# Point mutations in a minibinder against a bacterial dUTP diphosphatase

A tyrosine on one of the target's strands was the landmark of this site, lying beneath successive turns of a binder helix. The target was dUTP diphosphatase from the Terrabacteria group, and the binder was a 70-residue miniprotein. All structures here were modeled, and the binding effects estimated from them were not tested experimentally.

Target sequence: MRKFEVIKAYLDQNIQKPKRSSKFSAGYDIESAEDLSIAPGEIKKVPTGLKVLMPNDEVLMIYPRSSLGIKKGLITSNAVGVVDSDYYNNLDNEGHLMIPLYNFSKEVVEIKKGERVAQGIFQKYFLTEDDEATEKRLGGFGSTGQ

Starting binder: SRDMRRIRRAVRELRELLRSPYVPPELKQIIRMQIRVGGNGGIPESVHGLYAEILEDLVIAVQRFVRESQ

Here is the predicted structure of the unmutated complex.
């Protein structure tokens, strides 16, 4: 199963679930959940209010939105983000997708709630024959042993 | 492919911009990361068109920044 969901902290904020950007792209438009300002030279994590459920053989890749550089002098500070399937509902932040933006302009840049700040594309990935990654994300709090 | 040629051209332009003394070190580091993603074949063919667009627009934005900083 593959879907975007709204995290608890944003349930009353009318967060719109991502839509595909165009027929030539598999990307889902990801919007800012809040109004915020990014100072010159600042990196700020833009909240989306979203988490993503996906099969455990898929990854969500977060690509920059190309127009942000031209129009606002913003670029994702991590180039392309990688969201693993076991990020969903983690105990630290519920799997909240956040978009780190660097402002390389000389002006304070405003981001509006609902402004598109990135694109997400689901991709399959494959394991090596001898893969032994056995830890599960429930590892912060799964069941209490104490 | 045509999109891969666009990516390679944009990467060459970004490498030239990395030589500029007007590009802040932080932006240079991000540009290097972006080049690595596109240049190492880590992008599926279905995404090549999108990624070409991302790099081409980054070239334009950084070129403008450099011109305005001179």
């Amino acid at each position: 199963m593959r879907k975007f969901e709204v995290i608890k902290a944003y349930l009353d904020q009318n967060i719109q679930k991502p839509k595909r950007s165009s027929k030539f792209s598999a990307g889902y438009d990801i919007e800012s959940a809040e109004d915020l300002s990014i100072a010159p030279g600042e990196i700020k994590k833009v909240p989306t209010g979203l988490k993503v459920l996906m099969p455990n053989d898929e990854v969500l890749m977060i690509y920059p939105r190309s127009s942000l550089g031209i129009k606002k002098g913003l670029i994702t500070s991590n180039a392309v983000g990688v969201v693993d399937s076991d990020y969903y509902n983690n105990l630290d932040n519920e799997g909240h997708l956040m978009i780190p933006l660097y402002n390389f302009s000389k002006e304070v840049v405003e981001i509006k709630k609902g402004e598109r700040v990135a694109q997400g594309i689901f991709q399959k990935y494959f394991l090596t024959e001898d893969d032994e990654a056995t830890e599960k994300r429930l590892g912060g709090f799964g069941s209490t042993g104490q | 492919s045509r999109d891969m040629r666009r990516i390679r051209r944009a990467v060459r332009e970004l490498r030239e911009l990395l030589r500029s003394p007007y590009v802040p070190p932080e932006l240079k580091q991000i540009i290097r990361m972006q080049i690595r993603v596109g240049g190492n074949g880590g992008i599926p063919e279905s995404v090549h068109g999108l990624y070409a667009e991302i790099l081409e627009d980054l070239v334009i934005a950084v070129q403008r920044f450099v011109r305005e900083s001179q």

The binder's helix 3 ran from that tyrosine, target Y63, past a helical patch at target S66, G69 and I70, to a loop carrying target F104 and K106. Helix 2 lay alongside, over target I75, S77 to V80, and Y102. Each mutant was made from the current lead, initially the starting binder, and compared with it. Residues belong to the binder unless labeled as the target's.

## I30L

I30, in helix 2, packed against target I75, S77 and Y102. Leucine was predicted to bind worse and was not kept. It reached the same residues, and Q34 even gained a hydrogen bond to the backbone of target A79, so the contacts did not explain the loss. Isoleucine's branching may simply have fitted better.

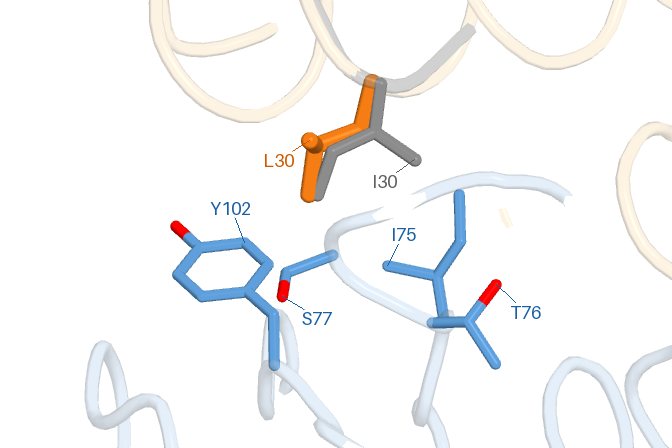
I30L beside target I75, S77 and Y102, with the old side chain gray, the new one orange and target residues blue. Here and below, any dashes link polar atoms that lie close in one sampled model; the text goes by what most predictions agree on, which may be fewer bonds.

## E26K + V47H + R64Q

E26 in helix 2 rested on target Y102. In helix 3, V47 touched target Y63 and I121, and R64 hydrogen-bonded to the backbone of target I70. Together the mutations were predicted to improve binding, and this mutant became the current lead.

K26 added contact with target I43, and H47 kept valine's packing while hydrogen-bonding to target Y63 and Q123. Q64 only grazed target I70, and Y51 slipped off target Y63. The gain could not be assigned to any single mutation.

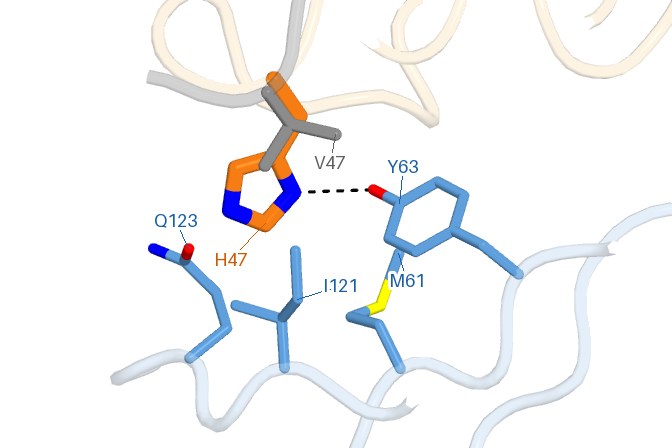
V47H among target M61, Y63, I121 and Q123.

## I54G

I54, midway along helix 3, sat on target Y63 and P64. Predicted affinity decreased sharply with glycine, so isoleucine stayed. G54 merely brushed target S66, and a new contact between L50 and target I121 did not compensate. Removing the side chain probably left a gap over the two rings, and glycine also tends to destabilize helices.

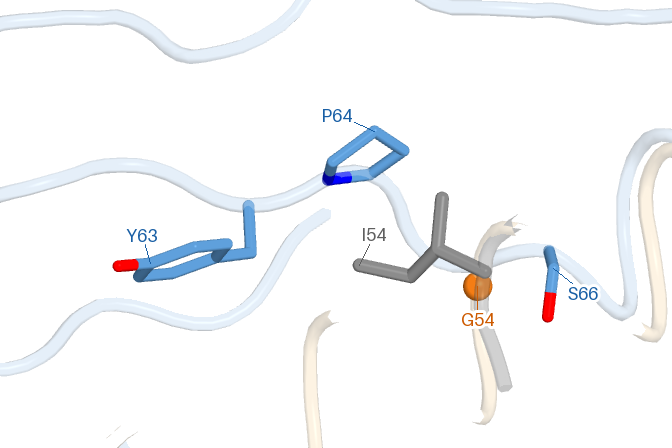
I54G with target Y63, P64 and S66.

## K26H + P44F + A61Y

K26 touched target I43 and Y102, the loop residue P44 touched target Q123, and A61 in helix 3 lay against target G69 and I70. The combination brought a large predicted loss and was dropped. No reliable binding pose emerged, leaving no contacts to interpret. A tyrosine might have been too bulky for alanine's place, but the other mutations could also have been responsible.

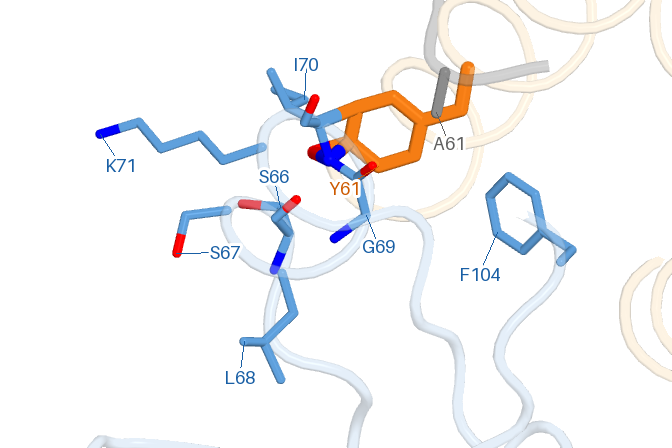
A61Y near target S66 through K71 and F104.

## K26Q + M33A + F65L

K26 lay on target I43 and Y102, M33 in helix 2 on target N78 and A79, and F65 in helix 3 on target F104 and K106. Predicted binding was essentially unchanged, and the current lead stood. Q26 retained only target Y102, while A33 and L65 made marginal contact with target A79 and F104, respectively. The lost packing apparently contributed little.

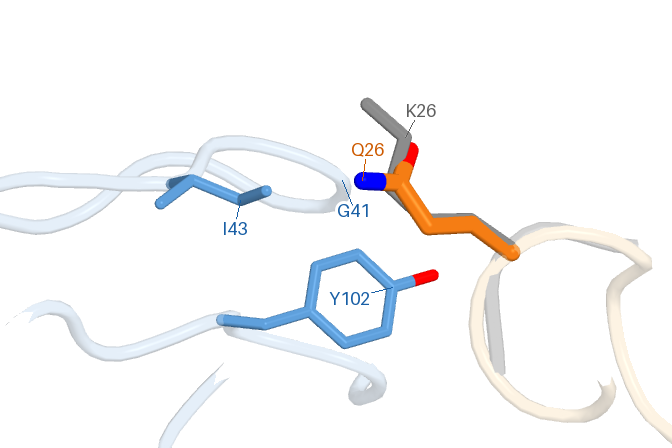
K26Q with target G41, I43 and Y102.

## K26M + L50K + Y51I

Here the K26 mutation, beside target I43 and Y102, came with two in helix 3, where L50 covered target Y63 and Q119 and Y51 skimmed target V80. This mutant was predicted to bind much worse and was discarded.

M26 kept lysine's partners, K50 kept leucine's and hydrogen-bonded to target Q119, and I51 reached target Y63. Those contacts gave no sign of trouble. Partly burying a charge at position 50 was a plausible cost, though that mutation was never tested alone.

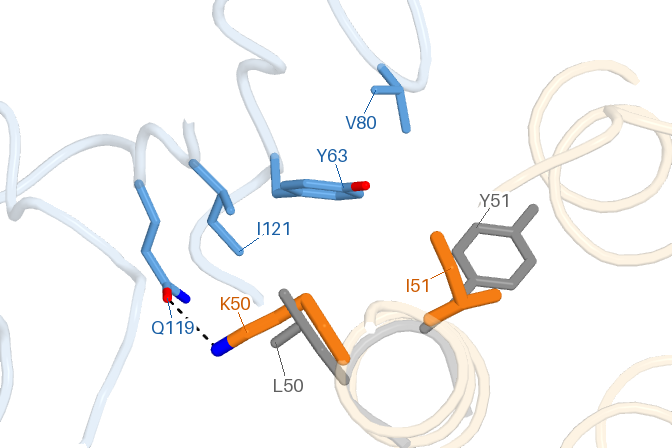
L50K + Y51I around target Y63, V80, Q119 and I121.

## L27A

L27, in helix 2, packed against target Y102 and F104. Alanine left predicted affinity about level and was not adopted. It still touched both rings. Elsewhere, P44 reached target M61 and Y51 regained target Y63, while V37 lost target V80. Leucine's extra bulk seemed dispensable.

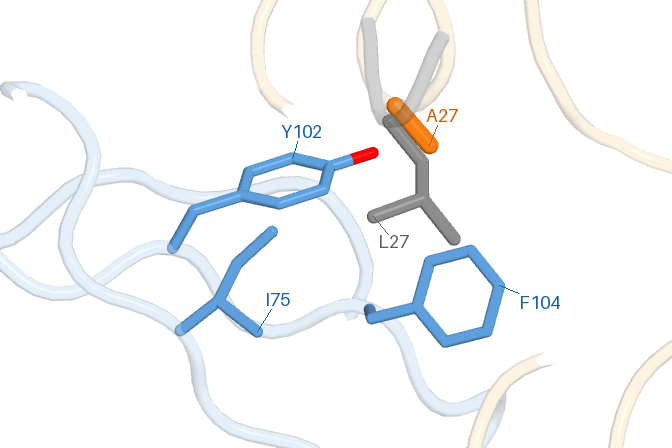
L27A next to target I75, Y102 and F104.

## A61I

A61 faced target G69 and I70. Isoleucine was predicted to impair binding, so alanine remained. I61 added target F104 and L27 reached target I75, but L58, I60 and F65 lost their contacts with target I75, I70 and K106, respectively. The larger side chain probably propped helix 3 away from the surface, an explanation that would also fit the earlier A61Y combination.

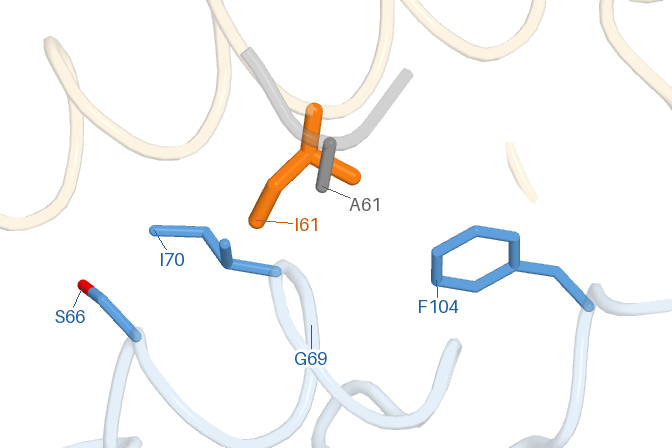
A61I against target S66, G69, I70 and F104.

## L27D + I43V + D57N

L27 contacted target Y102 and F104, and the binder's own I43, in a loop, lightly touched target Y63 and V80. D57 in helix 3 hydrogen-bonded to target S66 and packed on it and on target I70. There was no clear predicted gain or loss, and the current lead was retained.

D27 hydrogen-bonded to target Y102 but left target F104, V43 settled on target Y63, and N57 bonded to the backbone of target S66. Helix 2 also gained bonds to the backbone of target G41 and T76 while shedding some packing. These exchanges may have canceled out.

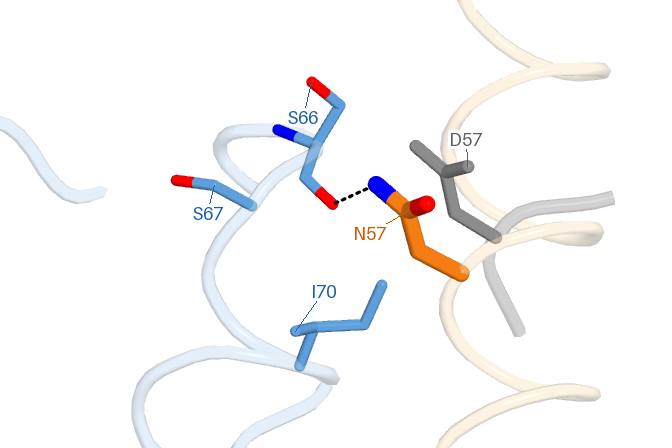
D57N beside target S66, S67 and I70.

## K26I + Y51F + F65W

K26 touched target I43 and Y102, Y51 was barely within reach of target V80, and F65 leaned on target F104 and K106. The mutant was predicted to bind about as well as the current lead and did not replace it.

I26 kept only target Y102, and F51 packed on target V80. W65 spread over target K71, K72, G73, F104 and S105, and hydrogen-bonded to the backbone of target G69 and I70. Why this broader footprint brought no benefit was unclear.

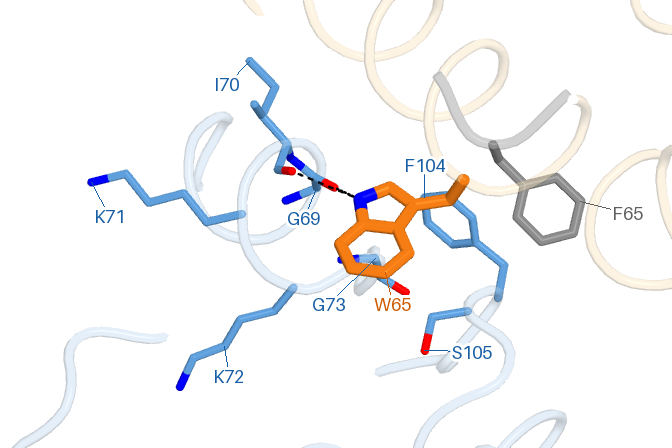
F65W with target G69 through G73, F104 and S105.

## F65R

This time F65, against target F104 and K106, was changed alone. Predicted affinity increased with arginine, making this mutant the current lead.

R65 kept both partners and hydrogen-bonded to the backbone of target F104. Q64 also bonded to the backbone of target I70, and E68 made a backbone hydrogen bond with target K106. In helix 2, L27 lost target Y102 and M33 lost target N78 and A79. Arginine offers a long stem for packing and a tip that donates hydrogen bonds. Anchoring this loop, which tryptophan had touched without bonding to it, likely outweighed the nearby positive charge of target K106.

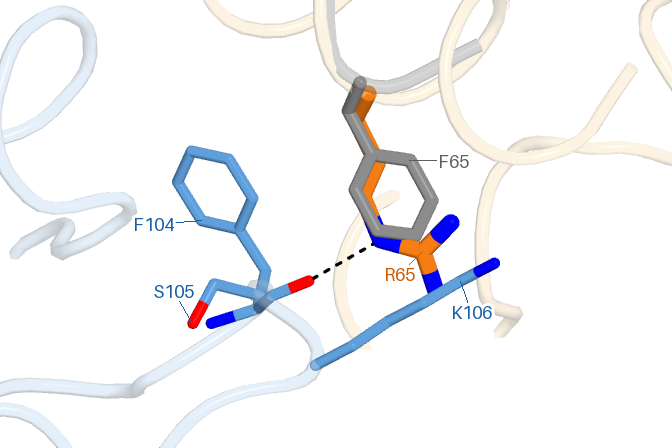
F65R alongside target F104, S105 and K106.

## L27M

In the current lead, L27 packed only on target F104. Methionine gave a predicted loss and was set aside. It reached target Y102 as well, M33 recovered its contacts and Y51 met target V80, although binder I43 lost target Y63. The contacts offered no clear cause. Since smaller residues had been tolerated in an earlier lead, methionine's length or flexibility may have been the liability.

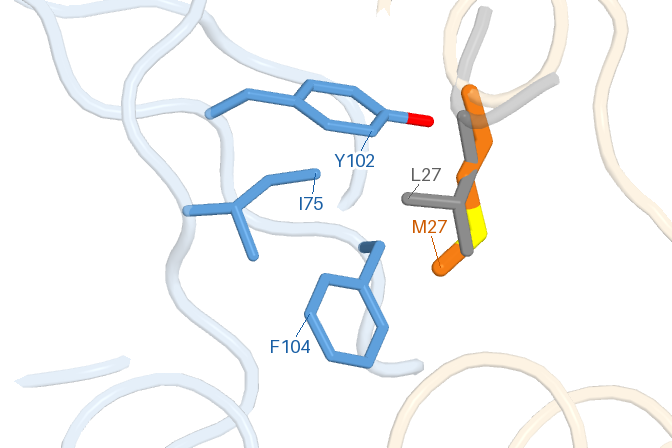
L27M near target I75, Y102 and F104.

## K26M + G42A + D57P

K26 sat on target I43 and Y102, the loop residue G42 grazed target M61, and D57 hydrogen-bonded to target S66 beside target I70. The set was predicted to impair binding and was not carried forward.

M26 and A42 contacted much what their predecessors had. P57 kept its packing but lost the hydrogen bond, and I60 and Q64 both lost their hold on target I70. Proline distorting helix 3 was the likeliest cause, though it was not isolated.

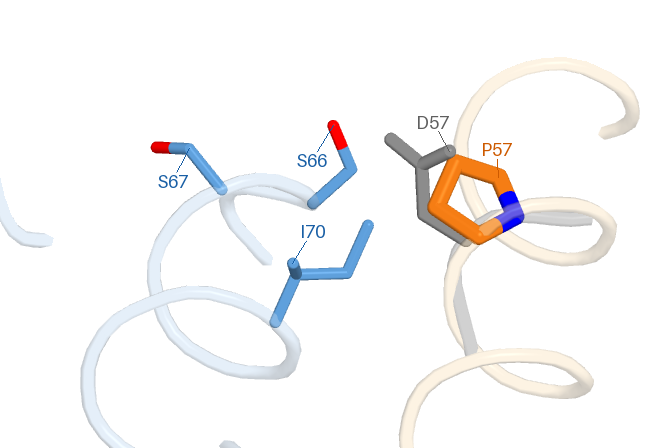
D57P with target S66, S67 and I70.

## D57H

D57, with its hydrogen bond to target S66 and packing on target S66 and I70, was next replaced alone. Histidine made no appreciable difference to predicted binding, so aspartate stayed. H57 preserved all those interactions. Together with the asparagine and proline mutants, this suggested that the position needed a helix-compatible hydrogen-bonding residue, but no negative charge.

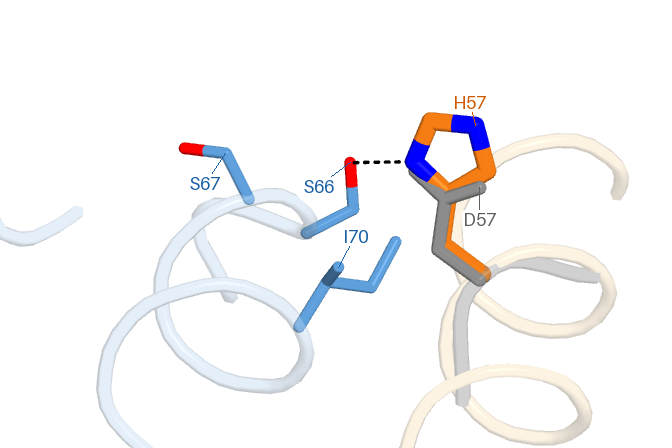
D57H facing target S66, S67 and I70.

## K26R

K26 packed against target I43 and Y102. With arginine, predicted affinity held steady and the current lead was unchanged. R26 touched the same pair, as might be expected from another long, positively charged side chain.

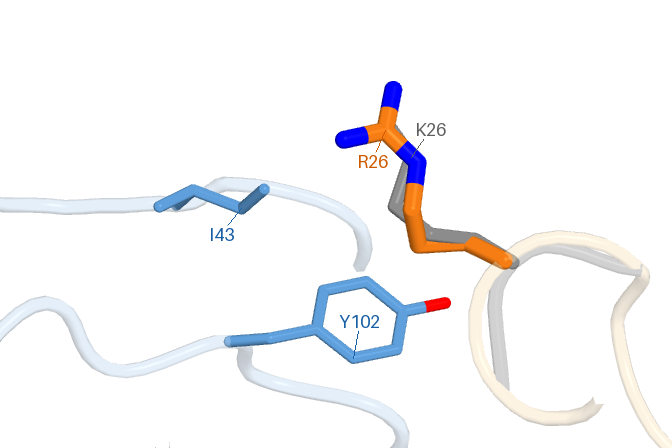
K26R over target I43 and Y102.

## P44V + I54A + E68P

P44 touched target M61 and Q123, I54 covered target Y63 and P64, and E68, late in helix 3, made a backbone hydrogen bond with target K106. A large predicted loss followed, and none of the mutations was kept.

V44 retained only target Q123, A54 scarcely reached target P64 and S66, and P68 had no stable contact. The hydrogen bonds from Q64 and R65 disappeared too. Shrinking position 54 echoed I54G, but proline could also have disturbed the end of the helix.

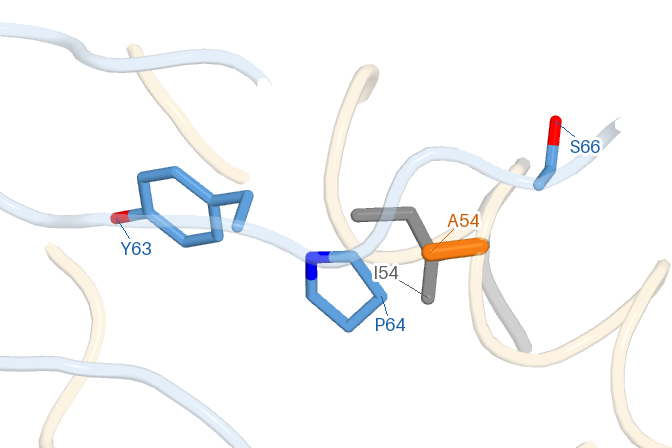
I54A above target Y63, P64 and S66.

## K26L

K26, on target I43 and Y102, was next exchanged for a hydrophobic residue alone. The effect on predicted binding was negligible, and lysine remained. L26 kept both contacts, suggesting that these residues needed only a hydrocarbon stem to pack against, with or without a charge.

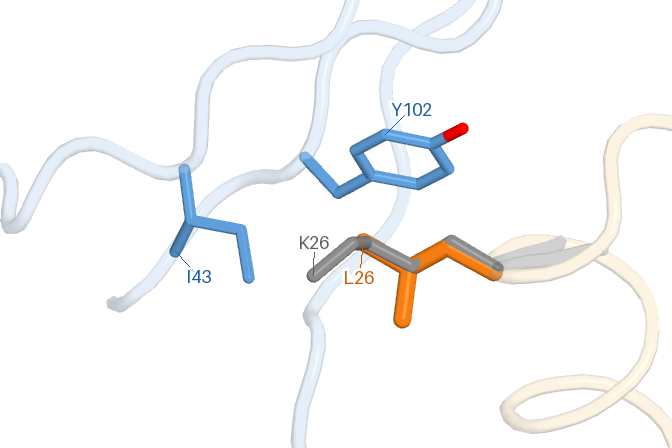
K26L beside target I43 and Y102.

## H47L

H47 hydrogen-bonded to target Y63 and Q123 and packed against both, along with target I121. Leucine was predicted to bind about equally well and was not taken up. L47 kept only target I121, while Q34 gained a bond to the backbone of target A79. Histidine's hydrogen bonds may have done little more than repay the cost of shedding water, a reason not to credit them with the earlier triple mutant's gain.

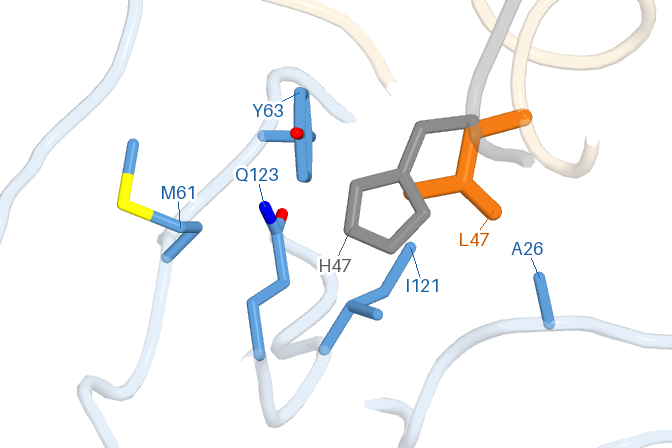
H47L among target M61, Y63, I121 and Q123.

## Q34Y

Q34, in helix 2, packed on target A79. Tyrosine was predicted to bind better, and this mutant became the current lead.

Y34 kept target A79, reached target P64 and hydrogen-bonded to the backbone of target T76. L27 regained target Y102, and M33 regained target N78 and A79. The ring probably filled spare room beside the proline while its hydroxyl found a backbone partner, seating helix 2 more closely.

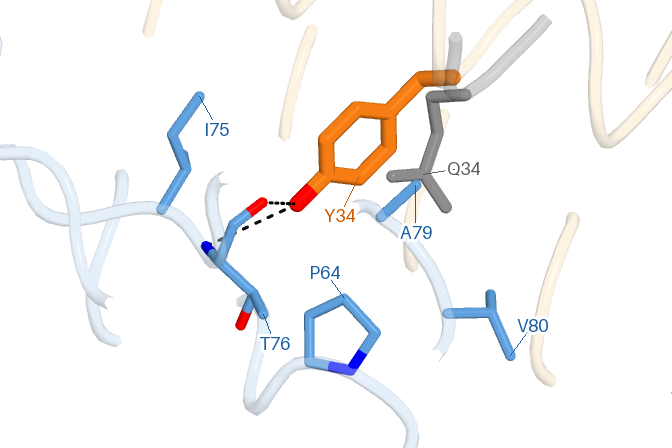
Q34Y with target P64, I75, T76, A79 and V80.

## The best design and what the target favored

The best design overall carried E26K + Q34Y + V47H + R64Q + F65R. It was predicted to bind far better than the starting binder, with a confidently modeled interface.

Final binder: SRDMRRIRRAVRELRELLRSPYVPPKLKQIIRMYIRVGGNGGIPESHHGLYAEILEDLVIAVQQRVRESQ

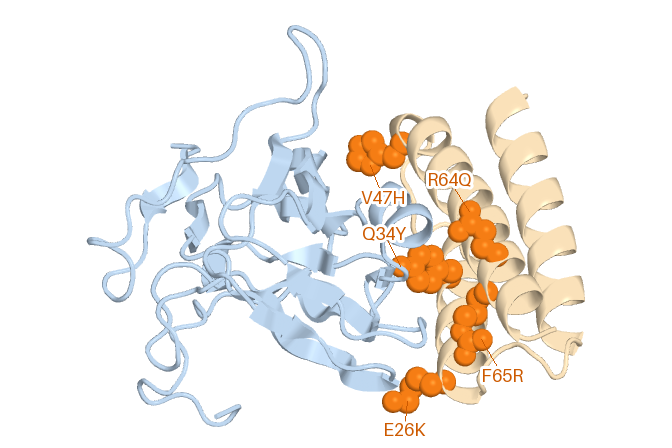
The final complex, with the target pale blue, the binder pale orange and side chains that differ from the start as orange spheres.

The predictions favored a hydrophobic center, with a substantial side chain such as I54 over target Y63 and P64, and isoleucine over leucine at position 30 against target I75, S77 and Y102. Position 61 was best kept small against target G69 and I70. Both single-mutation gains paired packing with a hydrogen bond to the target's backbone, Y34 at target T76 and R65 at target F104.

Position 57 accepted several hydrogen-bonding partners for target S66, position 47 took histidine or leucine, and position 26 tolerated both charged and hydrophobic side chains. Position 27 could shrink, but methionine was disfavored there.

The predictions argued most directly against emptying position 54 or enlarging position 61. Lysine at position 50, proline in helix 3 and replacement of P44 were also suspect, though each appeared only alongside other mutations. Extra contacts alone were a poor guide, and the models favored keeping both helices seated while giving polar groups a suitable backbone partner.